# Designing a minibinder against molybdenum cofactor guanylyltransferase

The target is molybdenum cofactor guanylyltransferase from a Gammaproteobacteria bacterium.

Target sequence: MKPTEITGLILAGGRGTRIGGRDKGLVNLHGVPLVSHVADRIRPHVEGLLVSCNRNETSYAKLGFDTVIDHTADFAGPLAGIDASVERVHTPCVFCCPCDMPFIPDDVVPRLHAALTPGRDVVYVHDGERAQPLVCLIRTRAIRSIRPYLDGGGRSVLGWMDDIAAAELRWQNAAGNDGPFVNLNRPEDFMP

Starting binder sequence: NYEAVSYEEFVELAHEEGLSYSEEQYRDMYELYLALAAGGISVEELRESIRKVKERKERAARQ

The two are predicted to dock like this:
């Protein structure tokens, strides 16, 4: 056990996290909010959890989450949510993931941690077909480079990772609609 | 305005497009569909998604 090395950050803000005007993280699956499904899977491997959101802070707080709000009042990108967390993180690493991956592997955090060798700033998941850069473990010191990247006009997560020492961890047989990294957006996402 | 088909209608829509799943698969998919319907996807969006699944499976069978 070394949960004191990692803070978990669940990304619940931005356009890709809404369904019909609702935060996707607050939609229930089997009577449990999506954010809680994700949190339950990663909590054993982290010292603490933060939820990055731009509205509905009270709803996440009622579920027992500590929240971080994007200071720009702009939820256009996940890097803004990660950047907003930096002052709340006191561990050497941050694990990030979206709120809408209820089947995220139970071992994703320890596997990323083992792959974050000296000299690397971030390790992110590749599911076998595509990069999943929002499922990543970041050295906290590297988060401080996000603000200059955004200020320079950058927005993409992979674009930011090109500026730092990034590595990819590939999952076997994890791609597709029945894979563990599926986001819940539309019915075809979960119909094999 | 929130609207969802019944479980039986969900199964019928899949069968209309030639899709077939186990009972356990149908039950799990229906609960996920209900979550999306509560978030505002329409019945017509569900039909479109089912057609996309059929098309995807047909493409995969040709490869």
């Amino acid at each position: 056990m070394k949960p004191t090395e990692i803070t978990g950050l669940i990304l619940a803000g931005g356009r890709g996290t809404r369904i019909g005007g609702r935060d996707k993280g607050l939609v229930n699956l089997h009577g449990v909010p999506l954010v809680s499904h994700v949190a339950d899977r990663i909590r054993p491997h982290v010292e603490g959890l933060l939820v990055s959101c731009n509205r509905n802070e009270t709803s996440y707080a009622k579920l027992g989450f500590d929240t971080v709000i994007d200071h720009t009042a702009d939820f256009a990108g996940p890097l803004a949510g990660i950047d907003a967390s930096v002052e709340r993180v006191h561990t050497p690493c941050v694990f990030c993931c979206p709120c809408d991956m209820p089947f995220i592997p139970d071992d994703v955090v320890p596997r990323l941690h083992a792959a974050l060798t000296p000299g690397r700033d971030v390790v992110y998941v590749h599911d076998g077909e595509r990069a999943q850069p929002l499922v990543c473990l970041i050295r906290t010191r590297a988060i401080r480079s996000i603000r200059p990247y955004l200020d320079g006009g950058g927005r993409s997560v992979l674009g930011w990772m090109d500026d730092i020492a990034a590595a990819e961890l590939r999952w076997q047989n994890a791609a597709g609609n029945d894979g563990p990294f599926v986001n819940l957006n539309r019915p075809e996402d979960f119909m094999p | 305005n929130y609207e969802a088909v019944s479980y039986e209608e969900f199964v019928e829509l899949a069968h209309e497009e030639g899709l077939s799943y186990s009972e356990e698969q149908y039950r799990d998919m229906y609960e996920l569909y209900l979550a999306l319907a509560a978030g505002g996807i329409s019945v017509e969006e569900l039909r479109e998604s089912i057609r996309k699944v059929k098309e995807r499976k047909e493409r995969a069978a040709r490869q």

Every structure and outcome here comes from computed predictions, with no affinity measured.

## 1. L46I and R56G

Both changes fall in the binder's third helix, where Leu46 rests on target Pro187 and Arg56 hydrogen-bonds to the backbone of target Glu188 and Met191. The candidate scores far below the starting design, which remains the running best.

No reliable binding pose emerges. Glycine cannot make arginine's side-chain hydrogen bonds and tends to loosen helices, though isoleucine's different shape may also contribute.

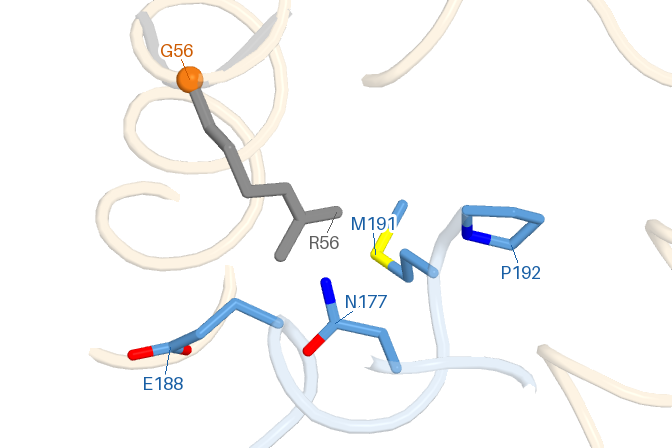
R56G is overlaid on the earlier pose near target Asn177, Glu188, Met191 and Pro192, with the old side chain gray, the new residue orange and the target blue. The close-ups each come from a single predicted structure, whose polar contacts are dashed; the description keeps to bonds found in a majority of the models.

## 2. A37G

Binder Ala37 sits in a loop and has no lasting contact with the target. The score is essentially unchanged, so the starting design stays.

Glycine makes no steady contact either, suggesting that the methyl group matters little. Binder Glu45 loses its salt bridge to target Arg186 at no evident cost.

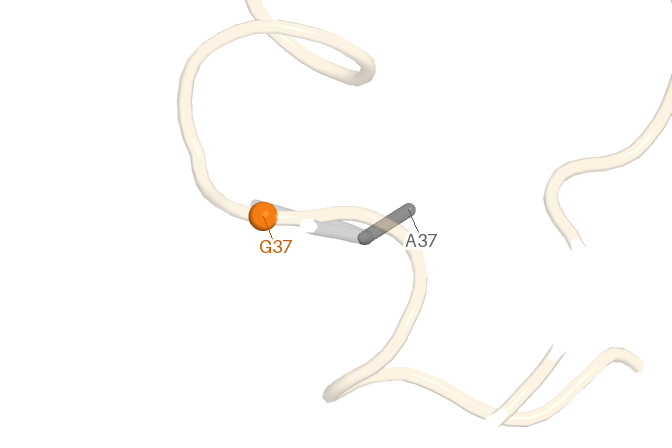
A37G is shown with the old binder overlaid on the new pose and no target residue close enough to draw.

## 3. A4P and D28E

Neither binder Ala4, in the opening loop, nor Asp28, in the second helix, touches the target consistently. Predicted affinity rises, and both changes enter the running best.

Pro4 stays clear, but Glu28 lies against target Leu29 and hydrogen-bonds to the backbone of target His30 and Gly31. Binder Glu31 trades target His30 for a salt bridge with target Arg22. Glutamate's extra reach is a plausible cause, although proline's share cannot be separated.

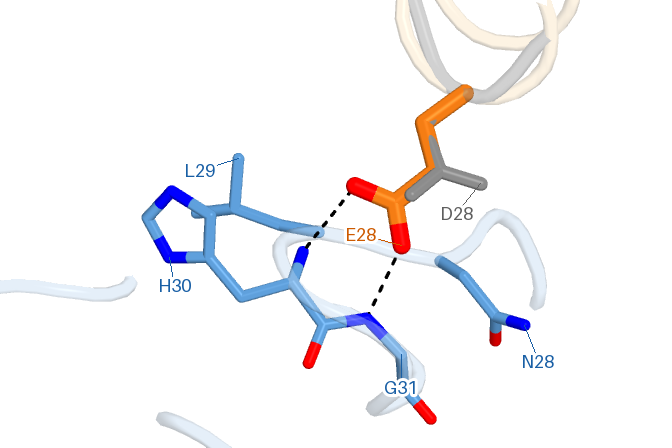
D28E appears beside target Asn28, Leu29, His30 and Gly31, with the old binder overlaid on the new pose.

## 4. E31S

Binder Glu31, in the second helix, forms that salt bridge with target Arg22. The candidate scores below the running best and is dropped.

Serine only grazes target Arg22 and Val27. Short and uncharged, it probably gives up a useful attraction without offering anything in exchange.

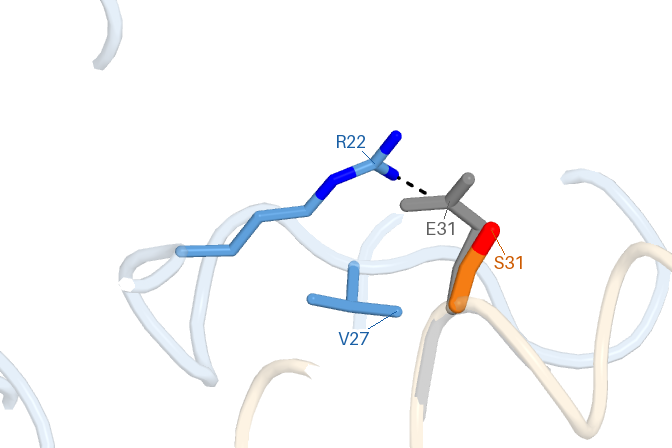
E31S is shown with target Arg22 and Val27.

## 5. M29W and L32I

In the second helix, binder Met29 lies against target Phe190 and Met191, and binder Leu32 against target Val27 and Phe190. Predicted affinity falls sharply, and neither change is kept.

The model cannot place this binder with confidence. Both replacements are hydrophobic, so shape is the likelier problem, whether tryptophan's bulk or isoleucine's branch next to the backbone.

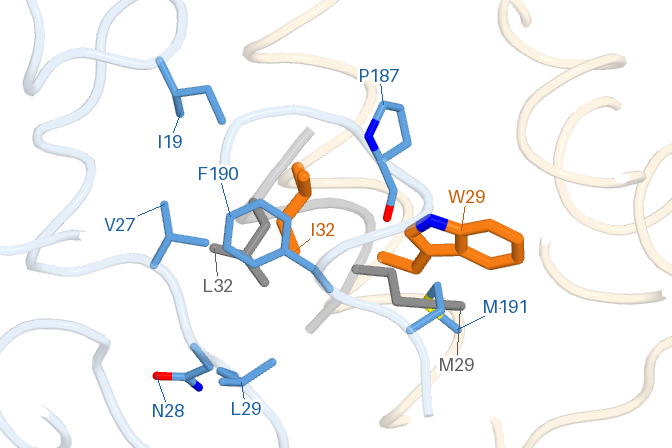
M29W and L32I are shown with target Ile19, Val27, Asn28, Leu29, Pro187, Phe190 and Met191.

## 6. Y21L and E31I

Binder Tyr21 reaches from a loop to target Met191 and Pro192, hydrogen-bonding to the latter's backbone, while binder Glu31 pairs with target Arg22. The candidate scores far below the running best, which stands.

Its pose is uncertain. Neither new side chain can hydrogen-bond or carry a charge, so losing either polar link could be responsible.

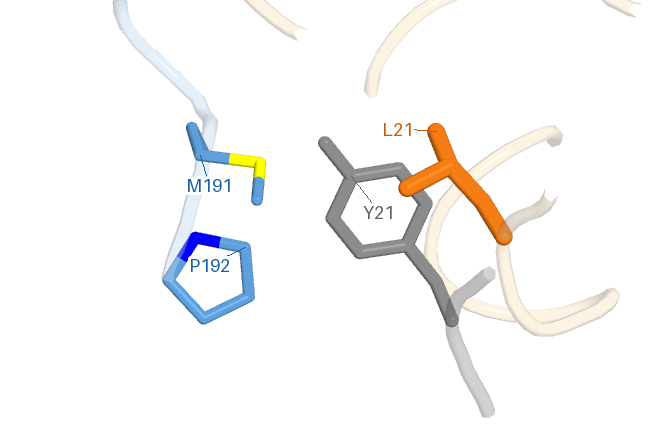
Y21L is shown with target Met191 and Pro192.

## 7. I41Y

Binder Ile41, in the loop before the third helix, touches target Pro187. This single change brings a large fall in predicted affinity and is discarded.

No dependable pose remains. The space beside target Pro187 probably suits a compact aliphatic group better than a long aromatic ring with a polar tip.

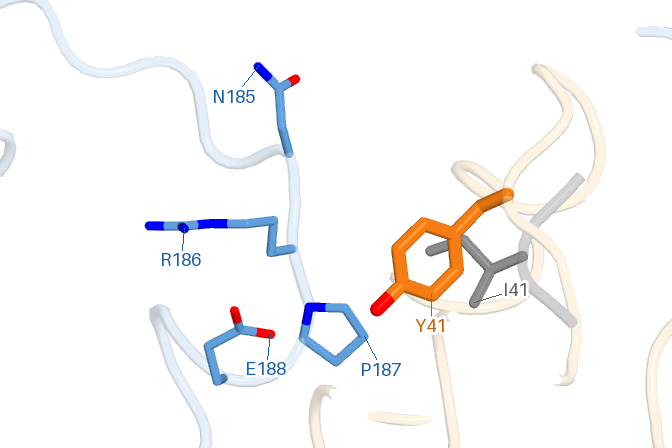
I41Y is shown with target Asn185, Arg186, Pro187 and Glu188.

## 8. L36I

Binder Leu36, late in the second helix, nestles against target Asn185, Arg186 and Phe190. The candidate scores above the running best and replaces it.

Isoleucine keeps those partners and adds target Pro187, while binder Ala35 gains contact with target Arg22. Since the two side chains are isomers, the gain probably comes from a better-fitting shape.

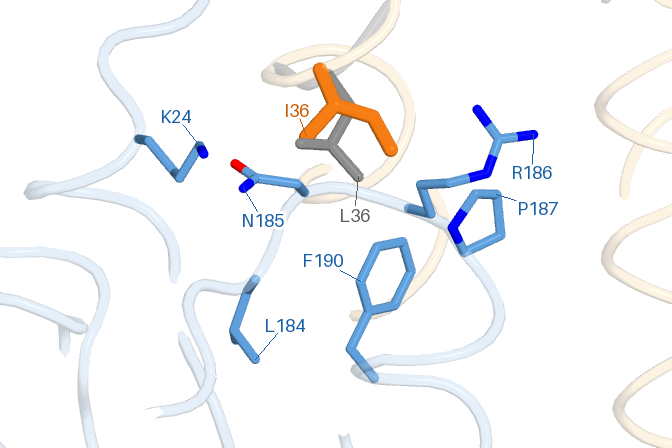
L36I is shown with target Lys24, Leu184, Asn185, Arg186, Pro187 and Phe190.

## 9. E28M and M29F

Binder Glu28 lies along target Asn28, Leu29 and His30 and hydrogen-bonds to the backbone of target His30 and Gly31. Binder Met29 touches target Phe190 and Met191. Predicted affinity falls steeply, leaving the running best in place.

The binder has no convincing pose. Methionine cannot reproduce the carboxylate's hydrogen bonds, and phenylalanine puts a rigid ring where a flexible chain sat; either may be costly.

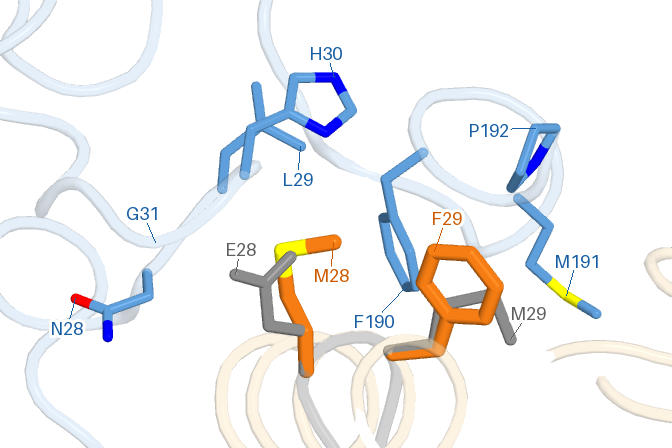
E28M and M29F are overlaid on the earlier pose near target residues 28–31 and 190–192.

## 10. E28Q and I36V

Binder Glu28 holds the target's 28–31 loop, and binder Ile36 contacts target Asn185, Arg186, Pro187 and Phe190. The candidate scores far below the running best and is set aside.

Gln28 touches only target His30, with the backbone hydrogen bonds gone, and Val36 retains only target Phe190. These conservative changes seem to weaken two anchors at once, despite new contacts from binder Tyr33 and Ile41.

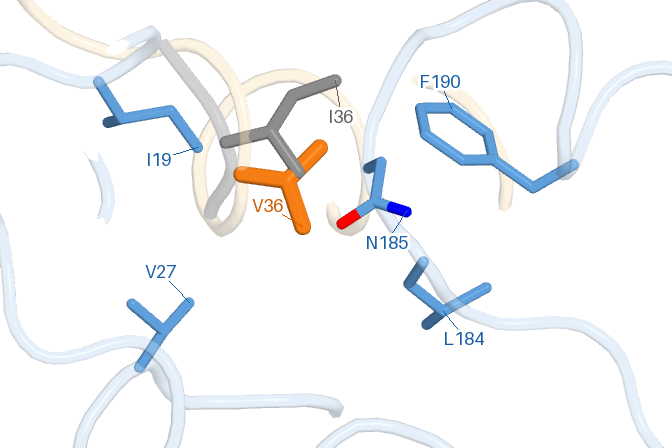
I36V appears near target Ile19, Val27, Leu184, Asn185 and Phe190, with the old binder overlaid on the new pose.

## 11. E28I and A38F

Binder Glu28 hydrogen-bonds to the target backbone at His30 and Gly31, while binder Ala38, in a loop, touches target Thr17. Predicted affinity falls a long way, so both changes are dropped.

The prediction yields no trustworthy pose. Isoleucine offers no partner for the polar backbone groups, and phenylalanine may overfill the space that alanine occupied.

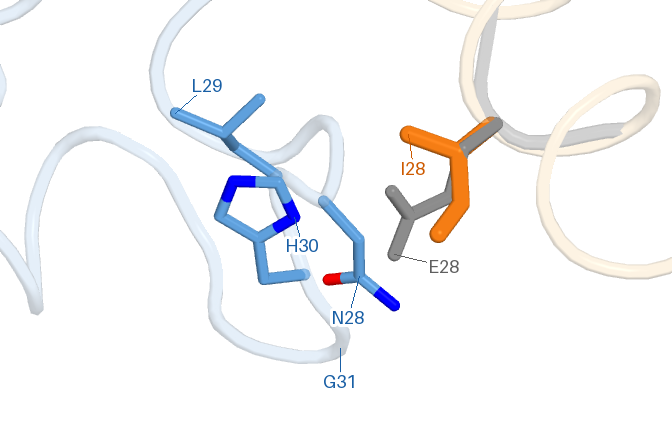
E28I is overlaid on the earlier pose near target Asn28, Leu29, His30 and Gly31.

## 12. Q25I and A35R

In the second helix, binder Gln25 brushes target Pro192, and binder Ala35 sits against target Arg22 and Lys24. The candidate scores far below the running best, which is retained.

Ile25 still only brushes the proline, while Arg35 meets target Arg22 and Val27. The pose shifts, and binder Tyr21 loses its packing against target Met191 and Pro192. A large positive side chain beside two basic target residues is the likelier cause, though it is not tested alone.

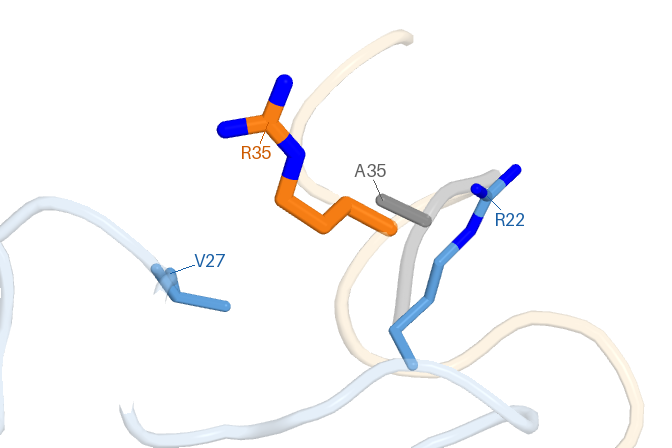
A35R appears with target Arg22 and Val27, with the old binder overlaid on the new pose.

## 13. E31S and A35L

Binder Glu31 pairs with target Arg22, and binder Ala35 touches target Arg22 and Lys24. There is a steep fall in predicted affinity, and the running best holds.

Ser31 has no steady partner, and Leu35 contacts target Lys24 and Val27 but no longer Arg22. E31S was already costly alone; the larger loss here hints that bulk at position 35 adds to the damage.

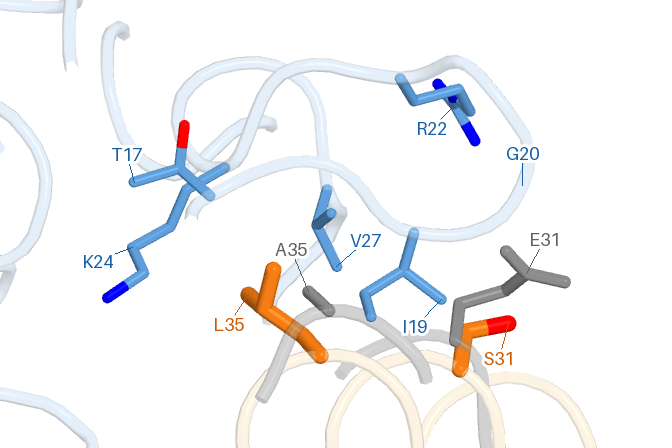
E31S and A35L are shown with target Thr17, Ile19, Gly20, Arg22, Lys24 and Val27.

## 14. E28D and L32A

Binder Glu28 lies along the target's 28–31 loop, and binder Leu32 contacts target Val27, Leu34 and Phe190. Scoring above the running best, this candidate takes its place.

Asp28, the starting residue restored, now hydrogen-bonds to target Asn28, and Ala32 still touches target Val27 and Phe190. Binder Met29 moves from target Phe190 toward Pro192, and binder Ile41 regains target Pro187. The shorter pair may let the helix settle more comfortably, but neither change can be credited alone.

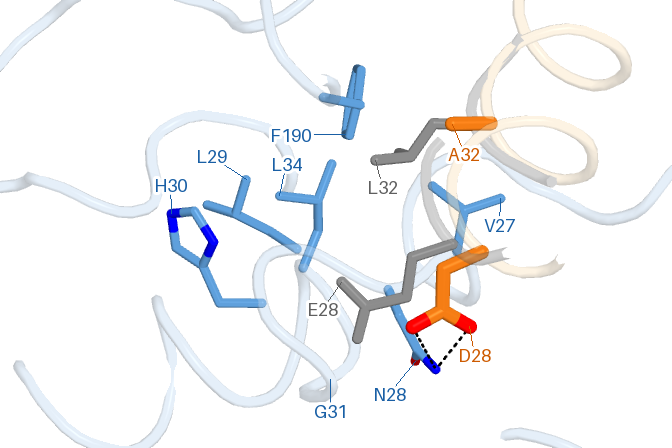
E28D and L32A are shown with target residues 27–31, Leu34 and Phe190.

## 15. E31L and A37G

Binder Glu31 by now only grazes target Arg22 and Val27, and binder Ala37 just brushes target Ile19. Predicted affinity rises, and both changes are carried forward.

Leu31 skims target Val27, and Gly37 has no steady contact. With the salt bridge already gone, glutamate was probably expendable. Binder Lys52 also no longer sits close to the like-charged target Arg186, which may help, but the changed residues' own contacts do not explain the gain.

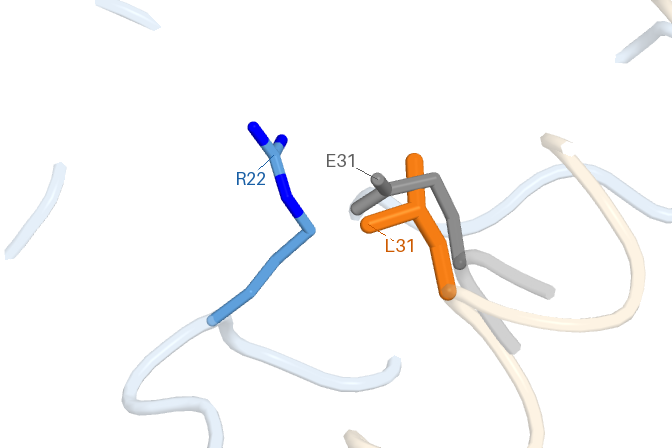
E31L is shown with target Arg22.

## 16. G39I and S49E

Binder Gly39, in a loop, brushes target Ile19. In the third helix, binder Ser49 touches target Pro187 and Glu188 and hydrogen-bonds to the latter. The candidate scores far below the running best and is not kept.

Ile39 remains a marginal contact. Glu49 meets target Arg186 and Pro187 but brings negative charge close to target Glu188, which loses its salt bridge with binder Lys52. Repulsion is a likely cause, though replacing a loop glycine could also strain the binder.

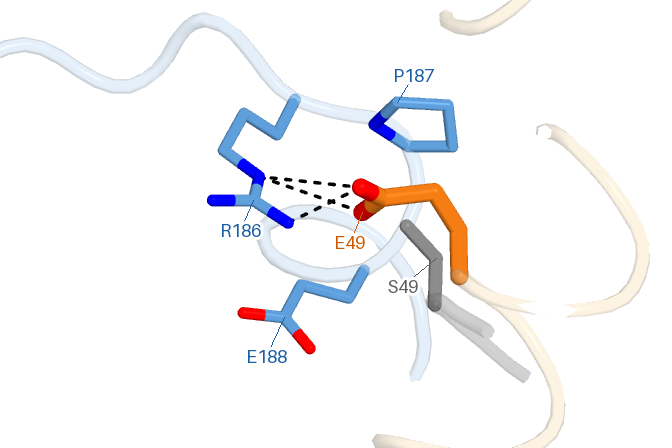
S49E is shown with target Arg186, Pro187 and Glu188.

## 17. A32K and I36S

Binder Ala32 touches target Val27 and Phe190, while binder Ile36 spans target Lys24, Asn185, Arg186, Pro187 and Phe190. Predicted affinity falls heavily, and the running best is unchanged.

No credible pose is found. Lysine brings charge to a hydrophobic patch and serine removes most of a central packing group, so either could disrupt the interface.

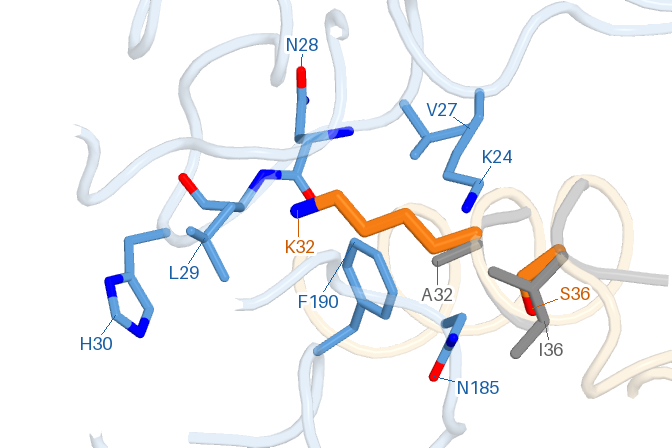
A32K and I36S are overlaid on the earlier pose near target Lys24, residues 27–30, Asn185 and Phe190.

## 18. A32F and R62Q

Binder Ala32 sits against target Val27 and Phe190, whereas binder Arg62, at the end of the third helix, has no lasting contact. The candidate scores below the running best, and neither change is adopted.

Gln62 also stays clear. Phe32 adds target Lys24, Leu184 and Asn185, but binder Ile36 loses target Phe190. The ring may crowd its neighbour, a reminder that more contacts need not mean a better fit.

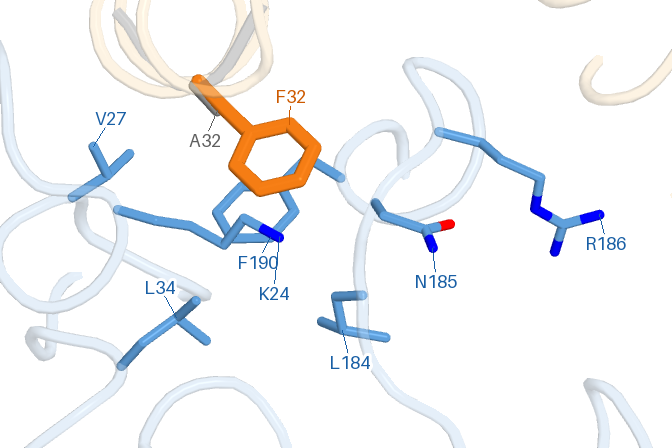
A32F is shown with target Lys24, Val27, Leu34, Leu184, Asn185, Arg186 and Phe190.

## The resulting design and what the target favors

Candidate 15 is the best overall, scoring far above the start with a confidently predicted interface. It carries A4P, E31L, L32A, L36I and A37G, with position 28 back at aspartate.

Final binder sequence: NYEPVSYEEFVELAHEEGLSYSEEQYRDMYLAYLAIGAGGISVEELRESIRKVKERKERAARQ

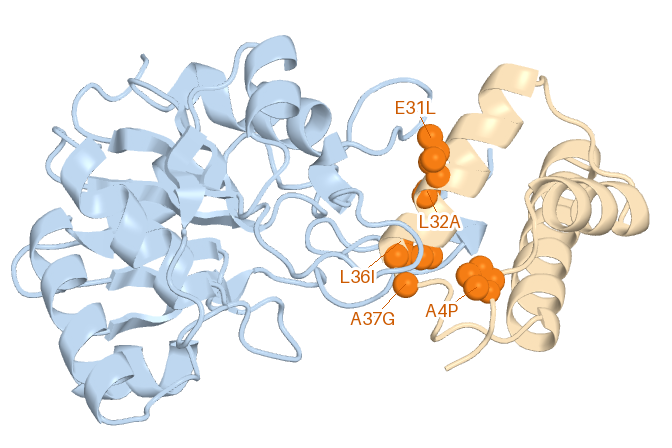
The whole final complex shows the target in pale blue, the binder in pale orange and the side chains that differ from the start as orange spheres.

The predictions favor closely fitted, nonaromatic side chains over target Val27, Pro187, Phe190 and Met191. Binder Ile36 is central and outscores leucine, while Ala32 appears to need little bulk. Binder Ile41 and Leu46 cover target Pro187, and binder Met29, Ile50 and Val53 surround target Met191.

Around this core, the favored designs keep polar partners: binder Tyr21 and Arg56 for the target's terminal backbone, binder Ser49 and Lys52 for target Glu188, and an acidic residue at binder position 28 for the loop beginning at target Asn28. Glutamate at binder position 31 seems useful only while it pairs with target Arg22.

The predictions disfavor tyrosine at binder position 41. More tentatively, because these changes came in pairs, they argue against aromatic rings at binder positions 29 and 32, anything large at 35, a smaller residue at 36, and negative charge beside target Glu188.